An antibody Fv against a pyridoxamine 5'-phosphate oxidase putative domain-containing protein

The target, this Actinomycetota protein or possibly one domain of it: MAQVIEENGELVIRLSLREKIFALHGNPRAKAVDLIATTESENPWSKEVLRGVRAPGTGIPYLVLLGTMRFKSGKDFTAIYKRGPVRIYEFKAGEFKRWVVSI

The starting Fv: VH: EVQLVESGGGLVQPGGSLRLSCAASGFTSSTYFSNWVRQAPGKGLEWVGQIEPSNYDATTHYAESVKGRFTISRDDSKNSLYLQMNSLKTEDTAVYYCARIDYKNGIFFLYWGQGTTVTVSS VL: DIVMTQTPLSLSVTPGQPASISCKSSQSLYFLGLFNVLNWVLQKPGQSPQRLIYEASNRDSGVPDRFSGSGSGTDFTLKISRVEAEDVGVYYCMQDLDTITFGQGTKLEIK

The two are predicted to dock like this:
């Protein structure tokens, strides 16, 4: 399962081999100094959490959402498994506006 | 029709260096993960390391036993995978295989080369 | 790291008799709630490894139907319903969920 780690001033989502294939993306990285908020949600499969359309990645409602969610002003990376809680990482700069990761 | 061919093996003294190559031909997949796997004489298979696709920034991963001494690289223009081995030890003596995981049309494929032998001996 | 543990480490089988090999993983290989990322690989004498089974139970192309895989999560089994002389070699379970790791191998011999 995807895990967020910190190394050398960066936050990294550590993806397994199979996760990278289904996400169509390598390990997402962000500068730790760009992190502005973390929050949690018990309802990751909701419009309060998810935004945009999946492009690219793998999605099966309520089972997996793994990859990039694109919207008008940017994109989020999601690694969501089943109906469990997620942690939401919000960034002021970098490739993704947010990471949404199952915990 | 698809083929992986390793080369560059040989005899080297402890502390020496050697560079292995793996040439790929006949492959059409653009998303593939390339690995080095070794087998010491009379022993089982041991994963050595992996390099991700170039569009994943060609990130590398290594077994703890070789980390800091071995470097994997790729050259997509030559369809080649490399293993630079430095500070070699006698326990690095093995047949080295390249192994490739391709994802194509919803199917995972696993391909192996024939291996190249590395002997680290005084 | 995902540790793979195989038993037995060797088998000596009379031709025509069944064989069974167990593999246990230190972590669940059941990925996305959909499939088990467990492979069985055979290395015949003097040859490179070749995959027999993927996703725990699917035979690769050209693999005889006397080979079958089963199991889920952390416990997996390879069965050969009737061992033939061509089946000799070393069998490895292999996960490719997160990097690659192998079991210790099971040497199959004909007695």

The site centers on a target helix, L17 to F22, which presents positively charged R18 and K20 among hydrophobic side chains. Loops and strands flank it. Numbering is sequential along each chain. Binder residues are labeled heavy or light, and unlabeled residues are the target's. All structures and binding effects here are computed, not measured.

The first variant swaps heavy E52D and light D96L. Heavy E52 forms a salt bridge with K20, as light D96 does with R18. The pair is computed to be unfavorable. No reliable pose emerges, but shortening one acid and removing the other plausibly disrupts the charge pairing.

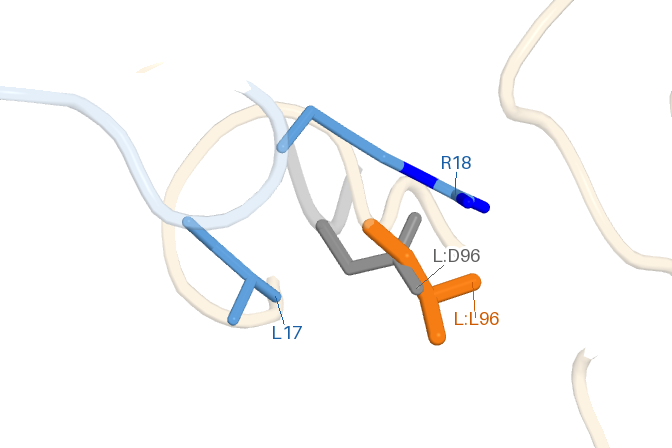
Light D96L beside L17 and R18, with the old side chain gray, the new one orange and target residues blue. Here and below, any dashes link polar atoms that lie close in one sampled model; the description keeps to bonds found in a majority of the models.

Next come heavy Y56A and light L97N. The tyrosine lies against K20, L24, H25 and G26, while the leucine touches R18 and hydrogen-bonds through its backbone to S16, L17 and R18. The computed effect is unfavorable. Alanine reaches only K20, and asparagine lacks the L17 bond and the R18 packing. Either loss could matter.

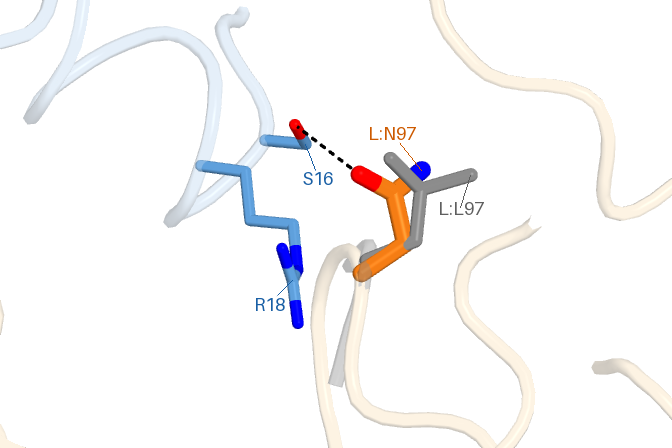
Light L97N with S16 and R18.

Light G33A changes a CDR-L1 glycine with no stable target contact. It is computed to be about neutral, so the starting design remains the running best. The added methyl only grazes L63, probably too lightly to matter.

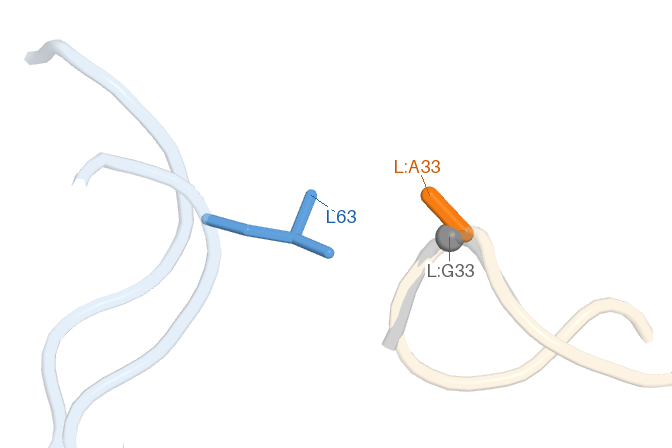
Light G33A near L63.

Heavy I101R replaces a CDR-H3 isoleucine that just brushes L17. This swap is computed to be unfavorable. Arginine touches I21 but sits close to R18, and heavy Y103 and heavy F108 lose contacts with the helix. Repulsion between like charges is a likely cause.

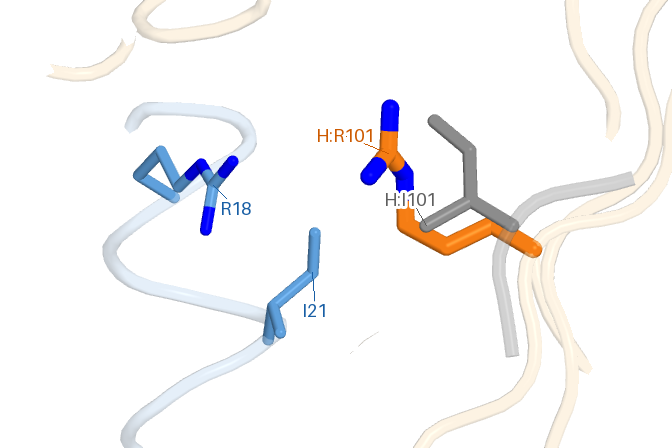
Heavy I101R with R18 and I21, the old binder laid onto the new pose.

Light L97I and light D98T alter neighbors in CDR-L3: the leucine at the start of the helix, and an aspartate that pairs with R14 and touches S16. Together they are computed to be unfavorable. The pose is too uncertain to read, though threonine cannot supply the salt bridge.

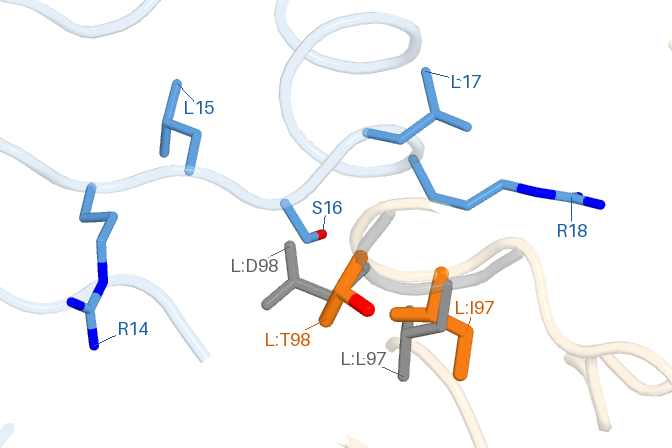
Light L97I and light D98T beside R14 through R18.

Heavy Y56F removes a hydroxyl from the residue that hydrogen-bonds to the backbone of K20 and H25, while light V37T replaces a valine resting on R18. The pair is computed to be favorable and becomes the running best. Phenylalanine keeps the ring's packing, and threonine still touches R18. The hydrogen bonds appear dispensable, but the contacts do not explain the gain.

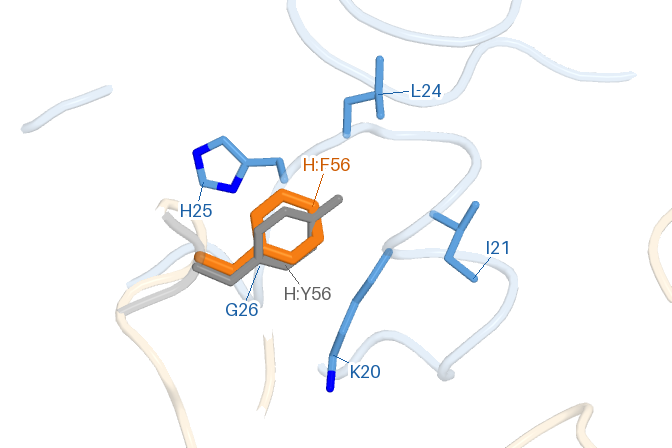
Heavy Y56F among K20, I21, L24, H25 and G26.

Heavy E52I and heavy F56P change two CDR-H2 residues, the acid paired with K20 and the ring beside it. The computed result is strongly unfavorable. There is no dependable pose, though losing both the charge and the aromatic surface probably leaves K20 poorly held.

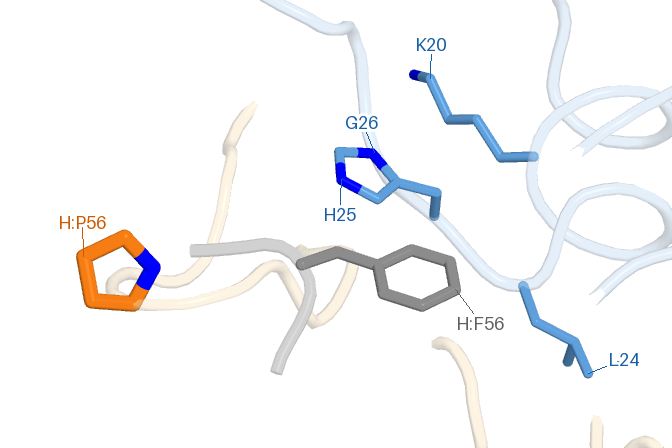
Heavy F56P with K20, L24, H25 and G26, the variant laid onto the earlier design's pose.

Heavy Y103E and light L97V replace side chains that rest on I21 and R18, respectively. This variant is computed to be unfavorable. Glutamate still meets I21, where a charge probably suits the hydrophobic surface poorly. Valine keeps the backbone bonds but loses the R18 packing, and the heavy H61 bond to K20 also disappears.

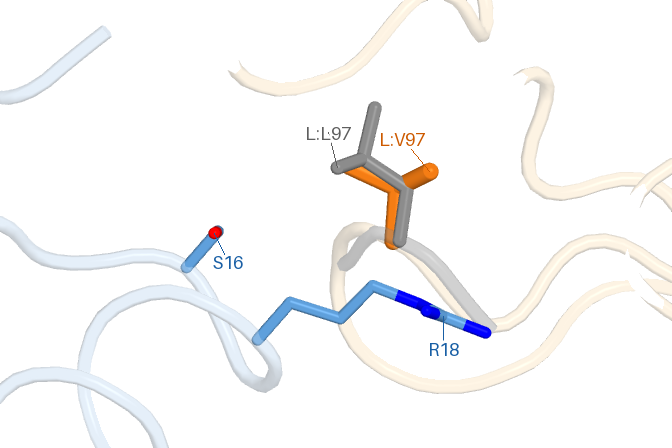
Light L97V with S16 and R18.

Heavy E52T changes the partner of K20, and light L32P replaces a leucine nestled against F22, V64 and Y81. The combination is computed to be strongly unfavorable. Threonine touches K20 without a salt bridge, although heavy D57 supplies one. Proline meets M1 and Y81 but leaves F22 and V64, so lost hydrophobic packing may contribute.

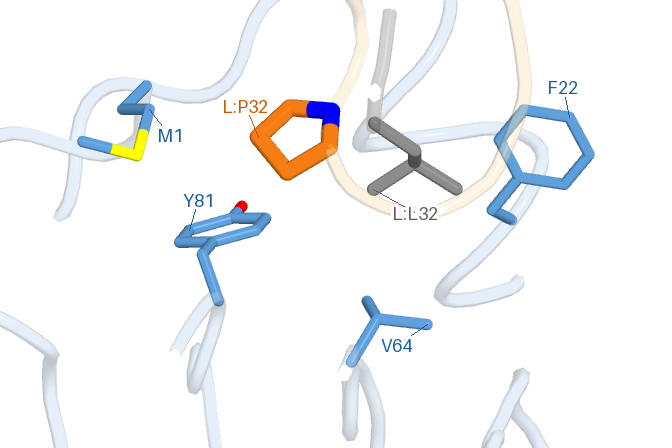
Light L32P with M1, F22, V64 and Y81.

Heavy F108L replaces a CDR-H3 ring that contacts R18, I21 and F22. Computed to be strongly favorable, this single swap joins the running best. Leucine keeps R18 and I21 and gives up F22. Meanwhile light L34 reaches F22, light F35 reaches R18, and light D98 bonds to the L17 backbone. The smaller side chain may let the helix settle closer to the light chain.

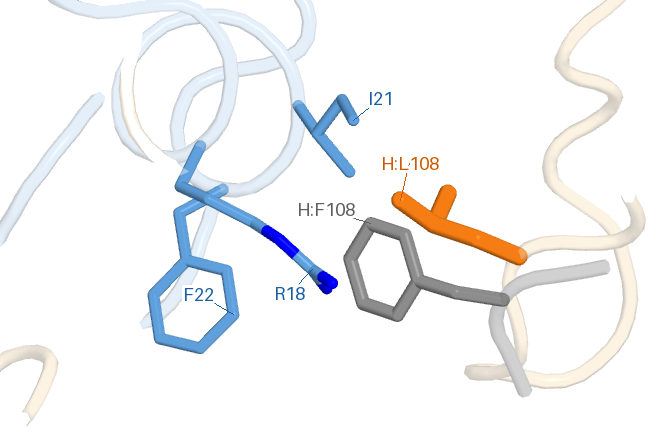
Heavy F108L against R18, I21 and F22.

Heavy F56M and heavy L108E replace the ring beside K20 and the new leucine on R18 and I21. Their computed effect is strongly unfavorable. Methionine keeps the ring's partners. Glutamate forms a salt bridge with R18 but leaves I21, and the light chain's recent gains vanish. This suggests that a new salt bridge need not repay lost packing, though methionine may share the blame.

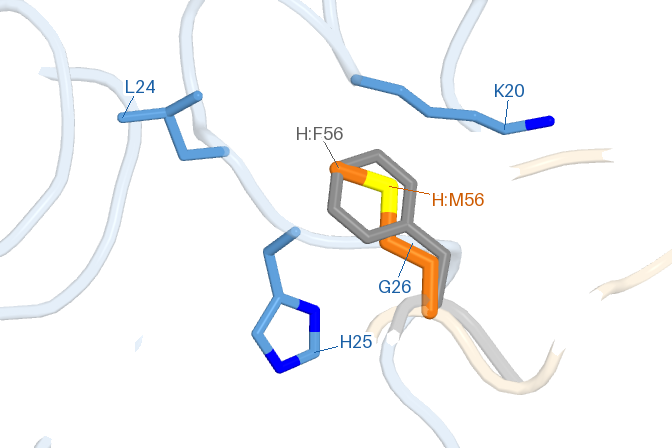
Heavy F56M with K20, L24, H25 and G26.

Light F31V replaces a ring spanning R18, E19 and F22, and light L97S replaces the leucine on R18. The variant is computed to be strongly unfavorable. Valine makes no lasting contact, and serine keeps only the backbone bond to L17. Both are probably too small to enclose R18.

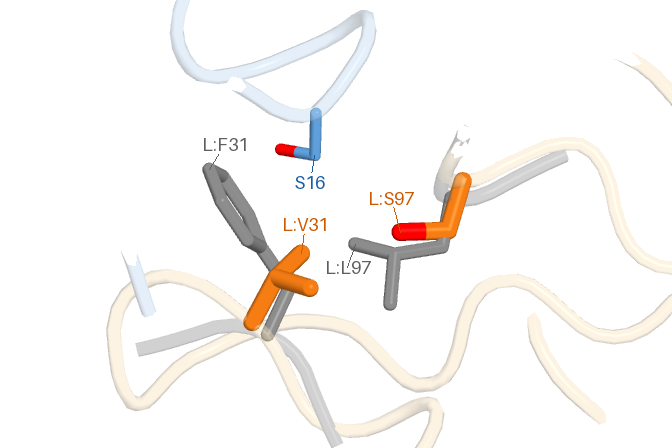
Light L97S and light F31V with S16, the old binder laid onto the new pose.

Heavy I101P changes the isoleucine that grazes L17. The swap is computed to be strongly unfavorable. Proline has no stable target contact, and light L34 loses F22. These small changes hardly explain so large an effect; proline may distort the base of CDR-H3.

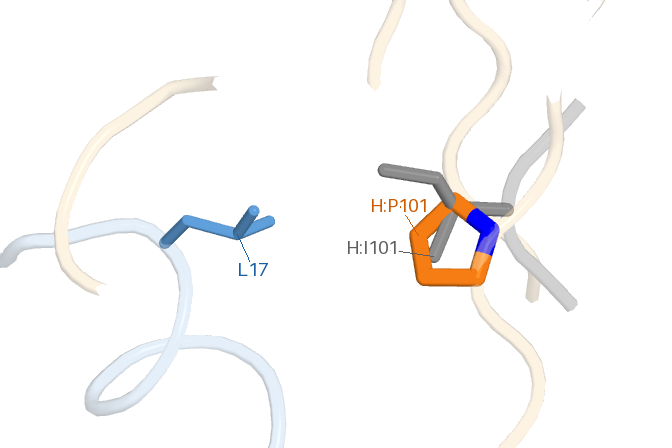
Heavy I101P near L17.

Heavy Y103F and heavy G106Y alter a tyrosine on I21 and a glycine with no regular contact. The computed outcome is favorable, and both enter the running best. Phenylalanine touches L24 as well as I21, while the new tyrosine lies against F22 and T58 and hydrogen-bonds to T58. The broader interface likely helps, though neither swap is tested alone.

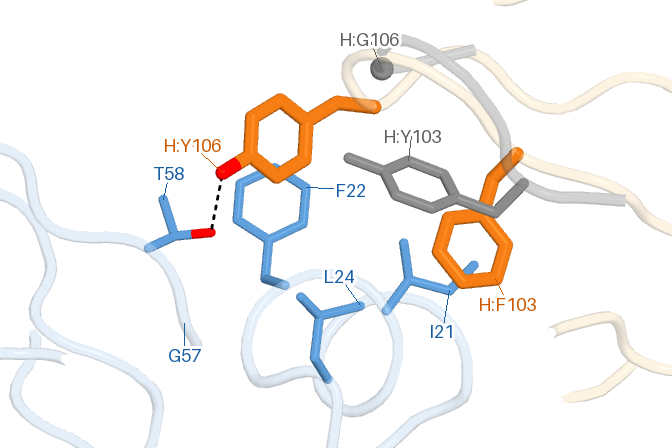
Heavy G106Y and heavy Y103F with I21, F22, L24, G57 and T58.

Light L34V and light L97S shorten leucines that touch L63 and R18, respectively. They are computed to be unfavorable together. Valine falls out of contact. Serine keeps the backbone bonds to L17 and R18 but loses the S16 bond and R18 packing. Reduced reach is a plausible cause.

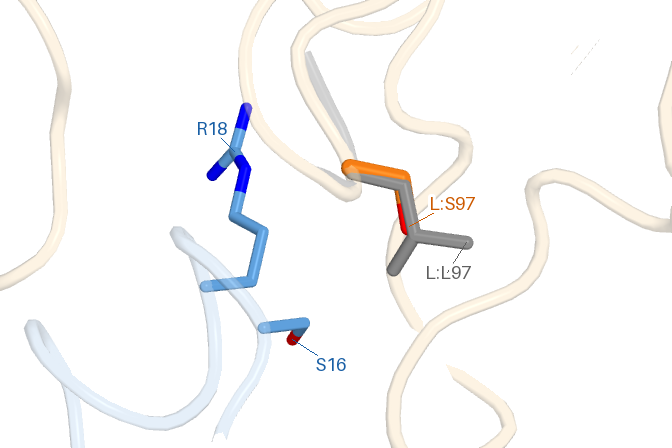
Light L97S with S16 and R18.

Light L32V trims the leucine on F22, V64 and Y81, while light D96Y replaces the acid paired with R18. The computed effect is strongly unfavorable. Valine retains only Y81, and tyrosine leans on R18 without the salt bridge or hydrogen bond. Light E55 pairs with R18 instead, apparently without making up for the losses.

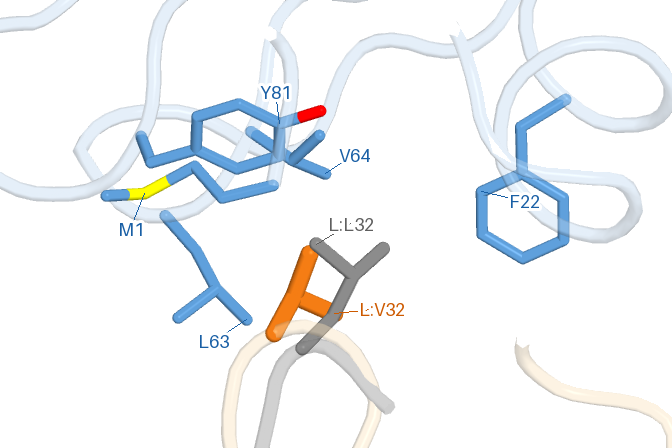
Light L32V with M1, F22, L63, V64 and Y81.

Heavy Y106R and light T37S replace the tyrosine on F22 and T58 and the threonine on R18. The pair is computed to be about neutral and is not kept. Arginine reproduces the tyrosine's contacts, and serine trades packing on R18 for a hydrogen bond, which may explain the even result.

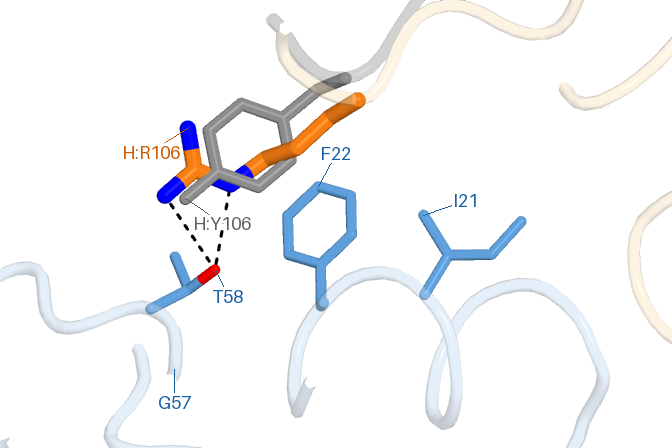
Heavy Y106R with I21, F22, G57 and T58.

The best design carries heavy Y56F, heavy Y103F, heavy G106Y, heavy F108L and light V37T. It is computed to be strongly favorable relative to the start, with a confidently predicted interface.

Its sequence: VH: EVQLVESGGGLVQPGGSLRLSCAASGFTSSTYFSNWVRQAPGKGLEWVGQIEPSNFDATTHYAESVKGRFTISRDDSKNSLYLQMNSLKTEDTAVYYCARIDFKNYILFLYWGQGTTVTVSS VL: DIVMTQTPLSLSVTPGQPASISCKSSQSLYFLGLFNTLNWVLQKPGQSPQRLIYEASNRDSGVPDRFSGSGSGTDFTLKISRVEAEDVGVYYCMQDLDTITFGQGTKLEIK

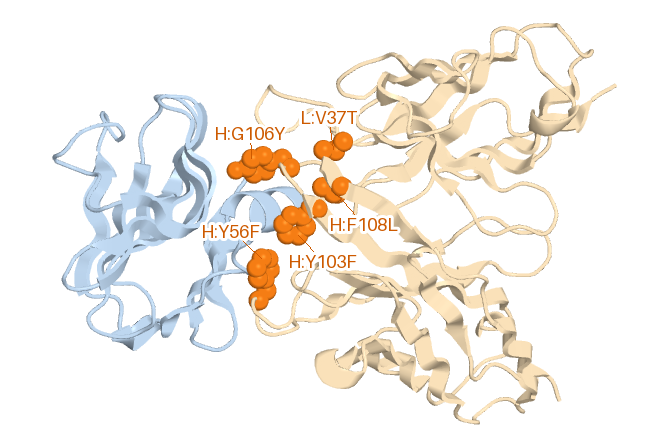
The final complex, target pale blue and binder pale orange, with side chains that differ from the start as orange spheres.

The predictions favor a binder that surrounds the helix with hydrophobic side chains and meets the positive charges with acids: heavy E52 for K20, light D96 for R18 and light D98 for R14. They favor rings at heavy 56, heavy 103 and light 31, and leucines at light 32, light 34 and light 97, although these preferences come from paired swaps. The clearest single gain comes from leucine in place of phenylalanine at heavy 108. Heavy 106 accepts a long side chain that reaches F22 and T58, and light 37 accepts a small polar one.

The predictions argue against arginine or proline at heavy 101. With less certainty about the individual swaps, they also disfavor proline at heavy 56 or light 32, glutamate facing I21, and trimming the light chain's hydrophobic contacts.